Our target was the transposon-transfer assisting protein from Clostridia.

Target sequence: MGFTMEETGFMAVFDISGRSRLLSGIRESLPDLREPEMKELANSVLHRLEAMTDQELAALDLAPGYDF

Starting nanobody, numbered sequentially along the chain: QVQLVESGGGLVRPGGSLRLSCAASGSVSRILAMGWYRQAPGKQRELVARISMVSSIKYADSVKGRFTISRDNAKNAVYLQMNSLKPEDTAVYYCNADIYQGRIYEYWGQGTQVTVSS

The predicted pose of the binder on its target:
């Protein structure tokens, strides 16, 4: 299951070196997001990350081949 | 730290146009959103326009159709094209940014005066 370009761009704000670090960064930042659309995006990303294993996330192309 | 540097304010007649610019400089990591607020004398600061890193845009109802916000990610900059200016647009305009530096920090510019008058 893949992430949208918006979701990938949002995740890249945080530490993407590990699932736990990424989840923590997003969770800690959630109260400080002021745009409803950004909060919705953050919650969507959190939901999908929480449903994934570390191996599943590591297999996704979040860094290499990230197309601009 | 981060500095927001504003430019483009001034005096114009009703119906005129101005373009505001704001660039973030310093130890800039990841910008989540940038935008413009304004404050007229005796009033509270209000949102004018804001653009997020996913290009979602919000405008105050009073400026929709007249103002356009855009961004330049390479320059960490945001612009506000203000057309069909009215006397009620007179205010100090402040650049604002939410920037991730281990957590989200809010930054403000020093403000630029926009005056719309005959």
């Amino acid at each position: 299951m893949g992430f949208t370009m918006e979701e990938t761009g949002f995740m890249a704000v945080f530490d993407i070196s590990g699932r736990s670090r990424l989840l923590s960064g997003i969770r800690e930042s959630l109260p400080d997001l002021r745009e409803p659309e950004m909060k919705e995006l953050a919650n969507s990303v959190l939901h999908r990350l929480e449903a994934m294993t570390d191996q599943e996330l590591a297999a996704l192309d979040l860094a290499p081949g990230y197309d601009f | 730290q981060v500095q927001l540097v504003e430019s483009g304010g001034g005096l114009v007649r009703p119906g005129g146009s101005l373009r505001l610019s704001c660039a973030a400089s310093g130890s800039v990591s990841r910008i989540l959103a940038m935008g413009w607020y304004r404050q007229a004398p005796g009033k509270q600061r209000e949102l004018v326009a804001r653009i997020s890193m996913v290009s979602s845009i919000k405008y105050a109802d009073s400026v929709k159709g007249r103002f356009t916000i855009s961004r330049d990610n390479a320059k960490n900059a945001v612009y506000l094209q203000m057309n069909s200016l009215k006397p009620e647009d007179t205010a100090v305009y402040y650049c604002n940014a939410d920037i991730y530096q281990g957590r989200i920090y809010e930054y403000w510019g020093q403000g630029t005066q926009v005056t719309v008058s005959s």

Every structure and outcome here was computed, and none was measured at the bench.

## Mutant 1

We began with two binder mutations, p.Lys58Glu in CDR2 and p.Asp98Trp in CDR3, and computed binding went down. Lys58 had only grazed target Pro36, whereas Asp98 had formed a salt bridge with target Arg34, despite lying near the target's acidic Glu35. The mutant could not be placed reliably, so the lost bridge was only a suspect.

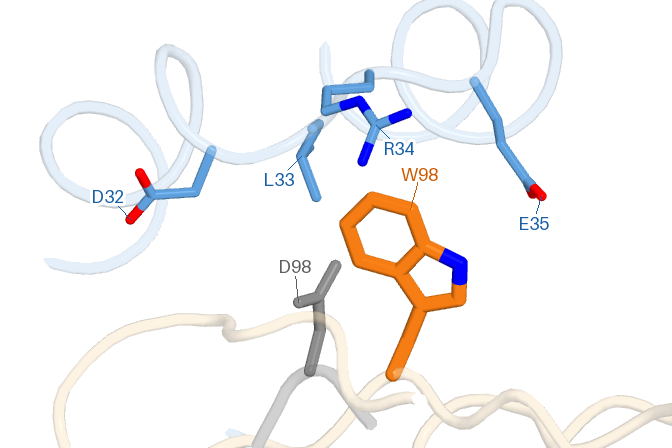
The p.Asp98Trp mutation, with the old side chain in gray, the new one in orange, and target residues, including Arg34 and Glu35, in blue. Dashes in these pictures mark polar contacts in a single prediction; a bond that most other predictions lack is treated as absent in the text.

## Mutant 2

With p.Val54Ile in CDR2, the starting nanobody became more likely to bind, by the model. Valine had rested against target Glu6. Isoleucine kept that contact and also reached target Glu37, Met38 and Leu41, so its extra carbon probably filled spare room between helices. This mutant became the incumbent, the design we built on.

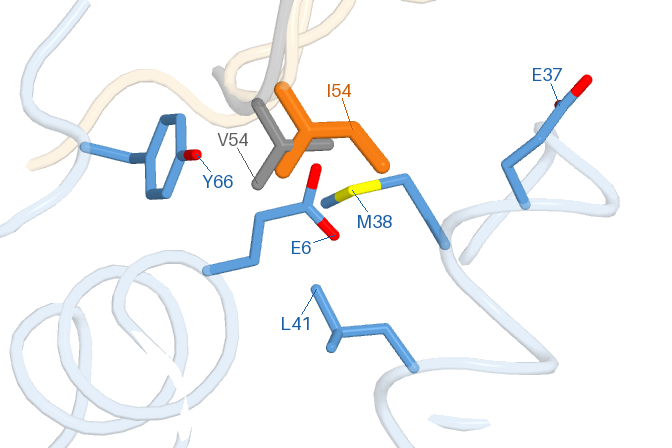
The p.Val54Ile mutation among target Glu6, Glu37, Met38 and Leu41.

## Mutant 3

Pairing p.Ser52Gly in CDR2 with p.Arg103Leu in CDR3 sent computed binding sharply down. Ser52 had sat against target Glu35 and Met38, while Arg103 merely brushed target Asp32. No dependable pose emerged. Glycine may have removed packing and loosened the loop, but we could not separate the two mutations.

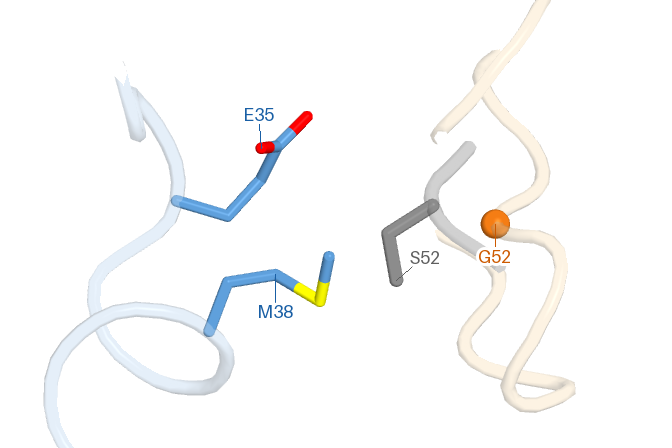
The p.Ser52Gly mutation beside target Glu35 and Met38.

## Mutant 4

On its own, p.Asp98Ser in CDR3 was expected to give a weaker binder than the incumbent. The salt bridge to target Arg34 gave way to a glancing contact. Serine is polar but uncharged, which suggested that the negative charge mattered here.

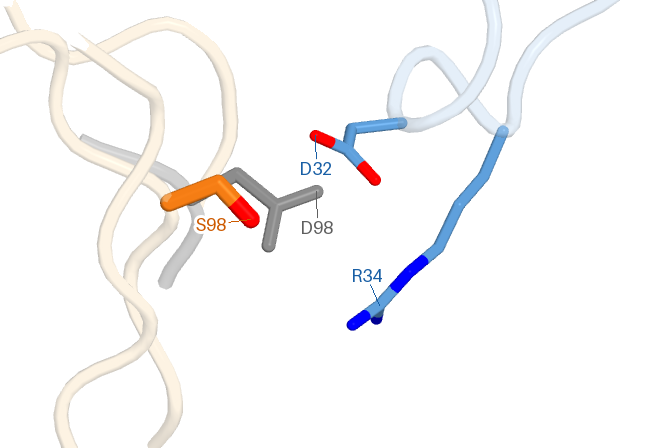
The p.Asp98Ser mutation with target Asp32 and Arg34.

## Mutant 5

Next came p.Met53Glu in CDR2 with p.Asp98Gly, a mutant far less likely to bind, by the model. Met53 had nestled among target Phe10, Val13, Met38 and Tyr66. Putting a charge into that greasy patch was plausibly costly, as was giving up the bridge to target Arg34, although the new pose was too uncertain to tell us.

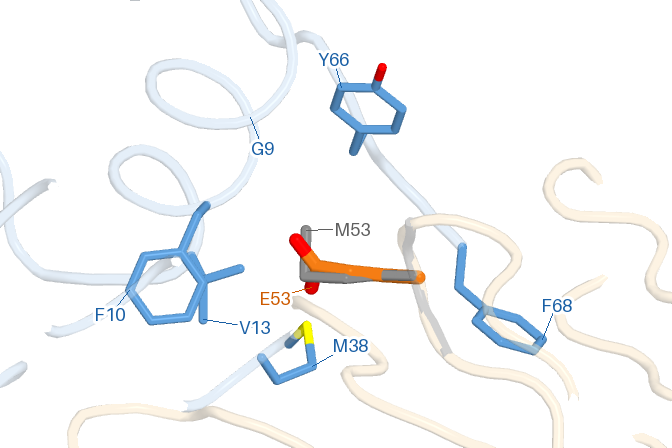
The p.Met53Glu mutation, overlaid on the incumbent's pose, near target Phe10, Val13, Met38 and Tyr66.

## Mutant 6

Changing two CDR2 neighbors, p.Ser52Asn and p.Met53Tyr, lowered computed binding. Asn52 lost target Glu35 and scarcely reached Met38. Tyr53 traded target Tyr66 for Gly9 and hydrogen-bonded to the backbone of target Glu6, while binder Lys58 gained salt bridges to target Glu35 and Glu37. But notice the price: binder Ile54 came away from target Glu37, Met38 and Leu41. The new polar contacts apparently did not repay the lost packing.

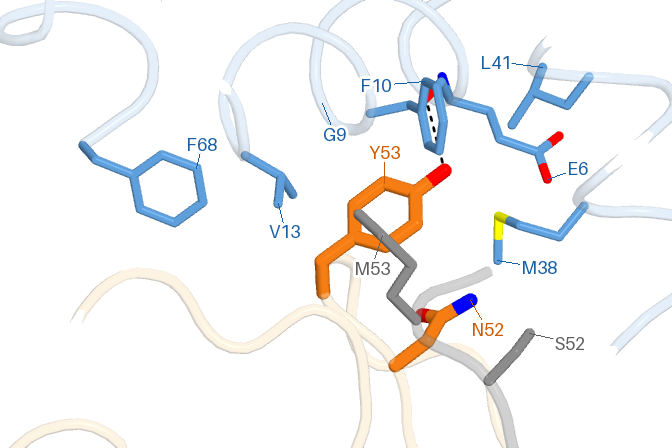
The p.Met53Tyr and p.Ser52Asn mutations with target Glu6, Gly9, Phe10, Val13 and Met38.

## Mutant 7

After p.Tyr100Leu in CDR3, computed binding fell steeply. Leucine still met target Val13 and Phe14, as tyrosine had. Elsewhere, however, CDR2 lost packing against target Glu35 and Glu37, and binder Asp98 ended up near the like charge of Glu35. The larger aromatic ring may have helped seat the whole nanobody.

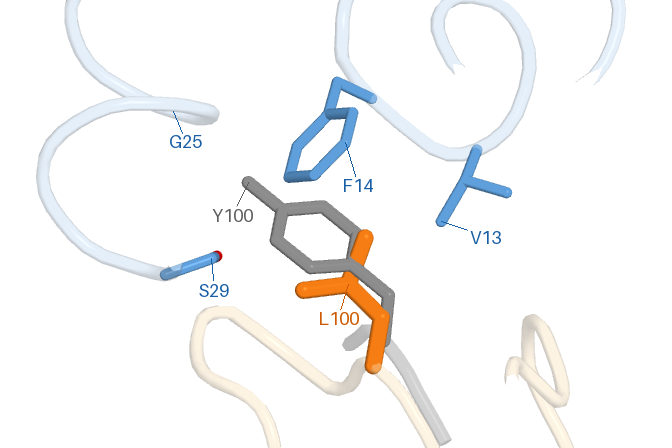
The p.Tyr100Leu mutation beside target Val13 and Phe14.

## Mutant 8

Back in CDR2, p.Met53Trp alone was expected to make a much weaker binder. Methionine had fitted against target Phe10, Val13, Met38 and Tyr66, but tryptophan yielded no trustworthy complex. Being hydrophobic seemed insufficient, perhaps because this patch needed a slim, flexible chain.

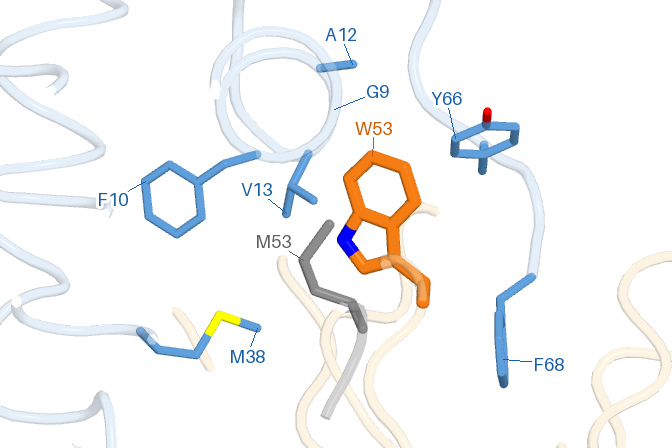
The p.Met53Trp mutation among target Phe10, Val13, Met38 and Tyr66.

## Mutant 9

In CDR1, p.Ala33Asn left the nanobody much less likely to bind, by the model. Alanine had lightly touched target Glu35 and Phe68, and asparagine did the same with Glu35 and Met38. The losses lay next door: binder Ile31 and Met34 left target Phe68, and binder Leu32 left target Met38. A larger side chain here probably displaced its neighbors.

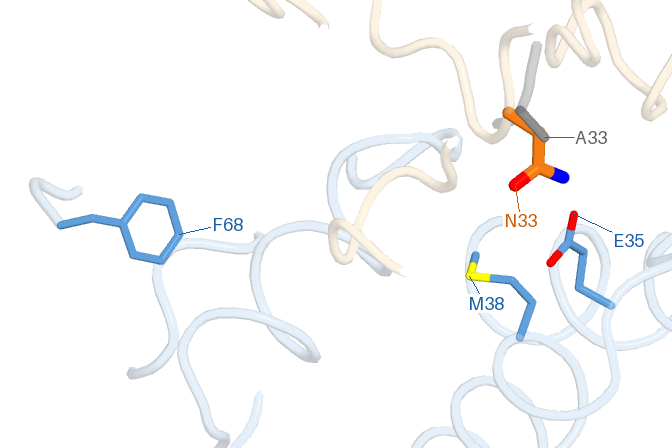
The p.Ala33Asn mutation with target Glu35, Met38 and Phe68.

## Mutant 10

When p.Ile31Phe in CDR1 joined p.Met53Ile, computed binding dropped a long way. Position 31 exchanged its packing against target Phe68 for a faint touch on Val13, and binder Met34, Arg71 and Asn73 lost Phe68 too. Of methionine's partners, Ile53 retained only target Val13. Binder Leu32 gained target Leu33, apparently too little to offset the thinning of both hydrophobic patches.

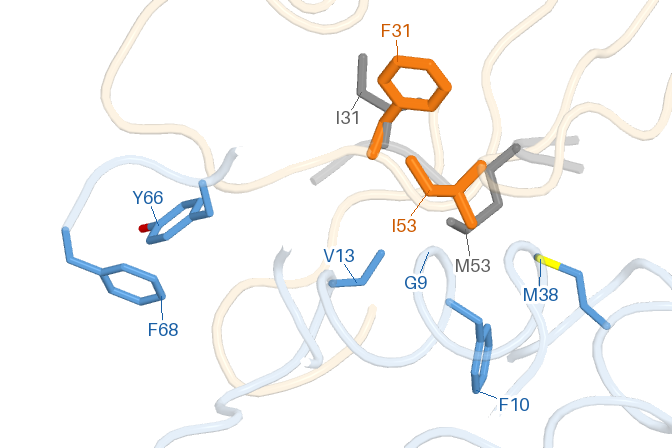
The p.Met53Ile and p.Ile31Phe mutations with target Phe10, Val13, Met38 and Phe68.

## Mutant 11

The CDR3 pair p.Asp98Phe and p.Tyr100Leu was expected to produce a far weaker binder. It removed both the charge facing target Arg34 and the ring against target Val13 and Phe14. We had no reliable pose to inspect, but the result agreed with the single mutations at those positions.

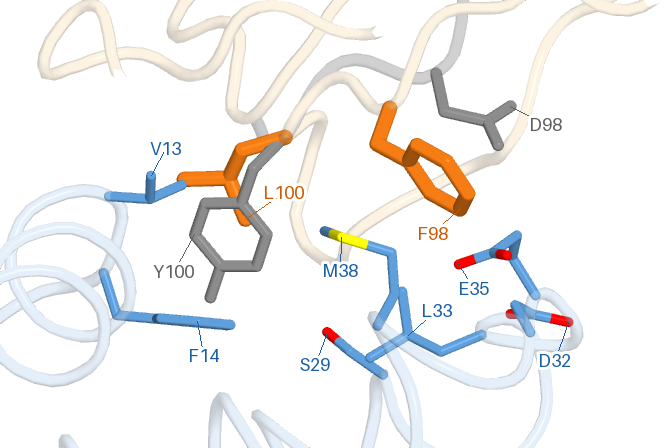
The p.Tyr100Leu and p.Asp98Phe mutations with target Val13, Phe14, Leu33 and Glu35.

## Mutant 12

Combining p.Met53Val with p.Asn96Tyr in CDR3 brought computed binding down. Like isoleucine, Val53 held only target Val13, suggesting that these branched chains lacked methionine's reach. At position 96, a hydrogen bond to target Arg34 became a packing contact. Binder Ile54 picked up target Phe10, but other binder residues lost packing against target Leu33, Glu35 and Glu37.

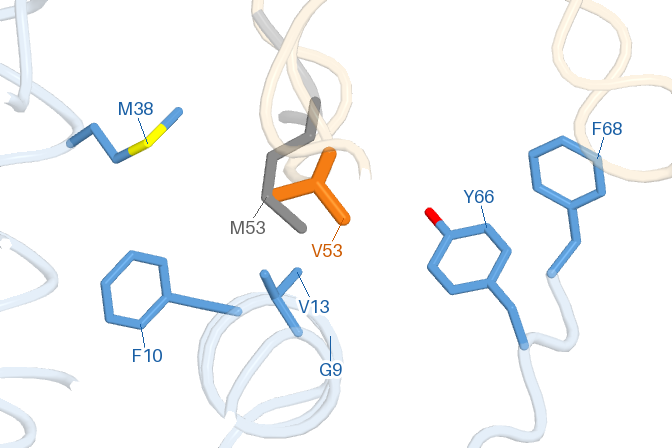
The p.Met53Val mutation near target Phe10, Val13, Met38 and Tyr66.

## Mutant 13

With p.Ile31Val in CDR1, computed binding stayed about level. Valine lay against target Phe68 just as isoleucine had, so the extra carbon seemed dispensable. The incumbent kept Ile31.

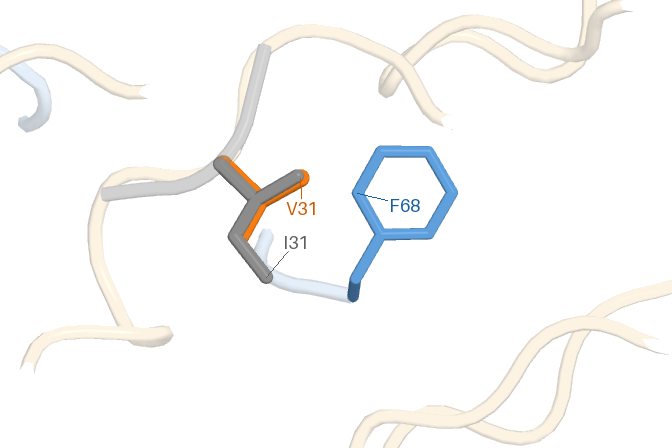
The p.Ile31Val mutation beside target Phe68.

## Mutant 14

The mutant carrying p.Ile31Lys and p.Asn96Leu was much less likely to bind, by the model. A charge replaced a nonpolar partner of target Phe68, and leucine's side chain could not supply asparagine's hydrogen bond to target Arg34. Either might have been responsible, and the binding arrangement remained unresolved.

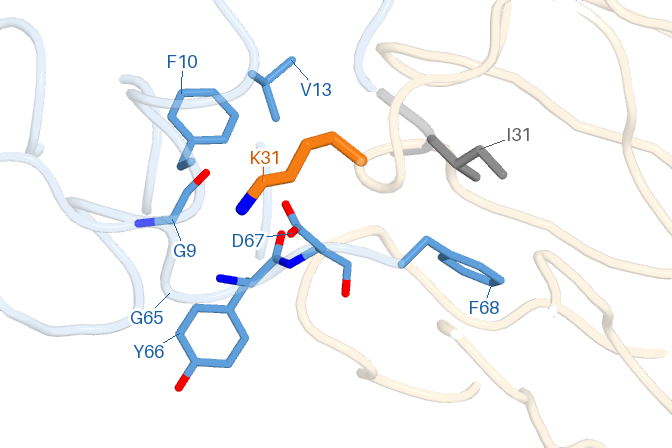
The p.Ile31Lys mutation, overlaid on the incumbent's pose, near target Tyr66, Asp67 and Phe68.

## Mutant 15

In CDR2, p.Arg50Trp gave what was expected to be a weaker binder. Arginine had formed a salt bridge with target Glu35 while sitting near the target's positive Arg34. Tryptophan leaned against both, and binder Ser56 gained a hydrogen bond to target Glu37, but other CDR2 packing slipped. The bridge seemed worth the nearby repulsion.

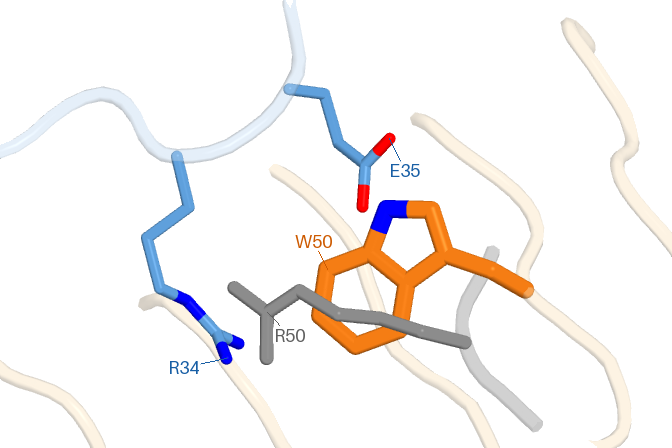
The p.Arg50Trp mutation with target Arg34 and Glu35.

## Mutant 16

Together, p.Ala33Thr in CDR1 and p.Ser56Phe in CDR2 reduced computed binding. Thr33 lacked even alanine's light contacts, while Phe56 lay against target Glu37 as serine had. Binder Met53 gained target Gly9 and Phe68, but binder Ser52 lost target Glu35 and Met38, and binder Ile54 lost Glu37. Added bulk at either site may have shifted CDR2.

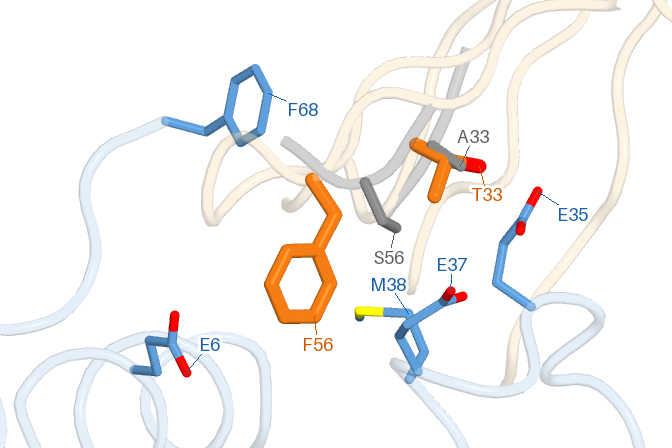
The p.Ser56Phe and p.Ala33Thr mutations with target Glu35, Glu37, Met38 and Phe68.

## Mutant 17

With p.Ser29Gly in CDR1 and p.Ser52Thr in CDR2, computed binding went up. The binder's Ser29 had made no lasting contact, and glycine just grazed target Tyr66. Thr52 preserved serine's packing against target Glu35 and Met38, while binder Ser56 gained a hydrogen bond to target Glu37. Threonine may have steadied CDR2, or glycine may have relaxed CDR1. Both passed into the new incumbent.

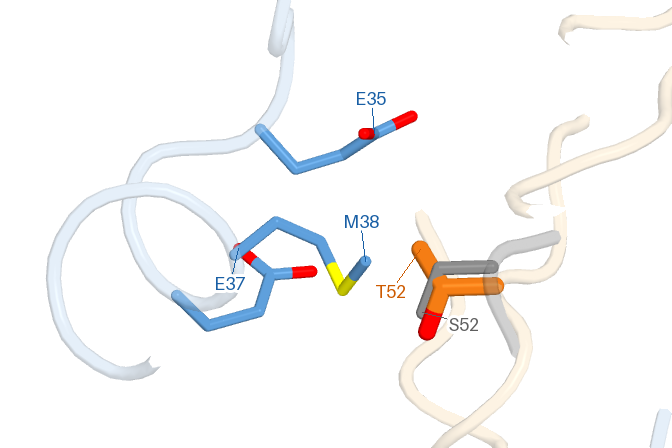
The p.Ser52Thr mutation beside target Glu35, Glu37 and Met38.

## Mutant 18

Adding p.Arg30Lys in CDR1 left the nanobody about as likely to bind, by the model. Lysine kept arginine's contact with target Val13 but lost Tyr66, while binder Asn73 gained a backbone-to-backbone hydrogen bond with target Phe68. Those changes perhaps canceled out, and Arg30 stayed.

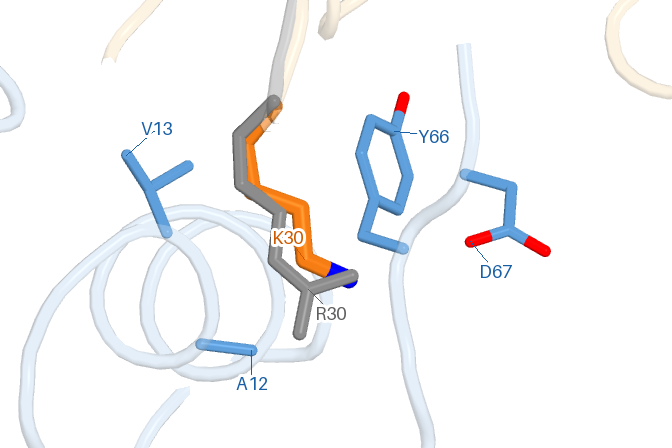
The p.Arg30Lys mutation near target Val13 and Tyr66.

## Mutant 19

With p.Leu32Gly in CDR1 and p.Ile51Pro in CDR2, computed binding plunged. Leu32 had pressed against target Val13 and Met38, whereas Ile51 hardly reached target Phe68. No convincing pose remained. Glycine removed a hydrophobic side chain and proline may have distorted the backbone, so either could have contributed.

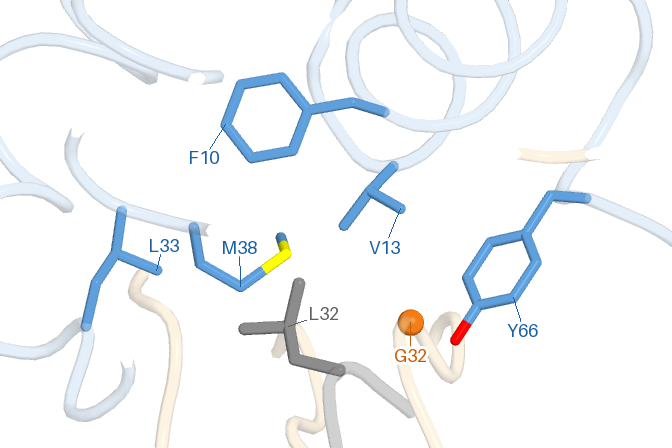
The p.Leu32Gly mutation among target Phe10, Val13, Leu33 and Met38.

## The overall best

The best design was mutant 17, carrying p.Ser29Gly, p.Ser52Thr and p.Val54Ile. It was expected to be a much stronger binder than the start, although its interface was predicted with only moderate confidence.

Its sequence: QVQLVESGGGLVRPGGSLRLSCAASGSVGRILAMGWYRQAPGKQRELVARITMISSIKYADSVKGRFTISRDNAKNAVYLQMNSLKPEDTAVYYCNADIYQGRIYEYWGQGTQVTVSS

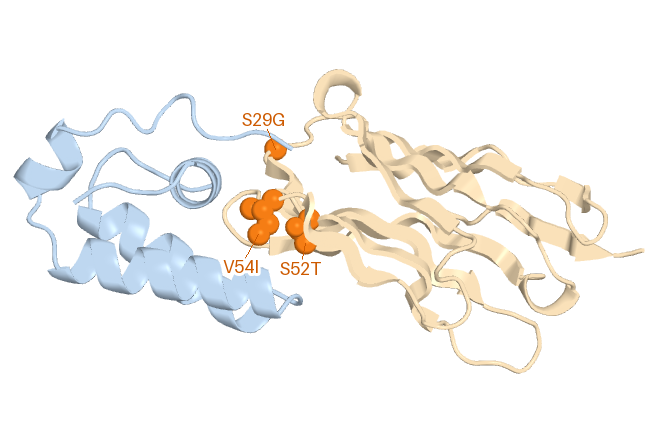
The whole final complex, with the target in pale blue, the binder in pale orange, and side chains that differ from the start as orange spheres.

So what did this target want? On its hydrophobic surface, the predictions favored well-fitted binder side chains: flexible methionine at 53 against target Phe10, Val13, Met38 and Tyr66, isoleucine at 54 reaching target Leu41, and tyrosine at 100 against target Val13 and Phe14. Isoleucine or valine at 31 suited target Phe68. Leucine at 32, threonine at 52 and glycine at 29 had support only from paired mutations.

For the target's charged loop, the predictions favored opposite charges, with binder Asp98 facing target Arg34 and binder Arg50 facing target Glu35. They argued against neutralizing either partner, enlarging binder Ala33, or assuming that any hydrophobic residue would do at 53 or 100.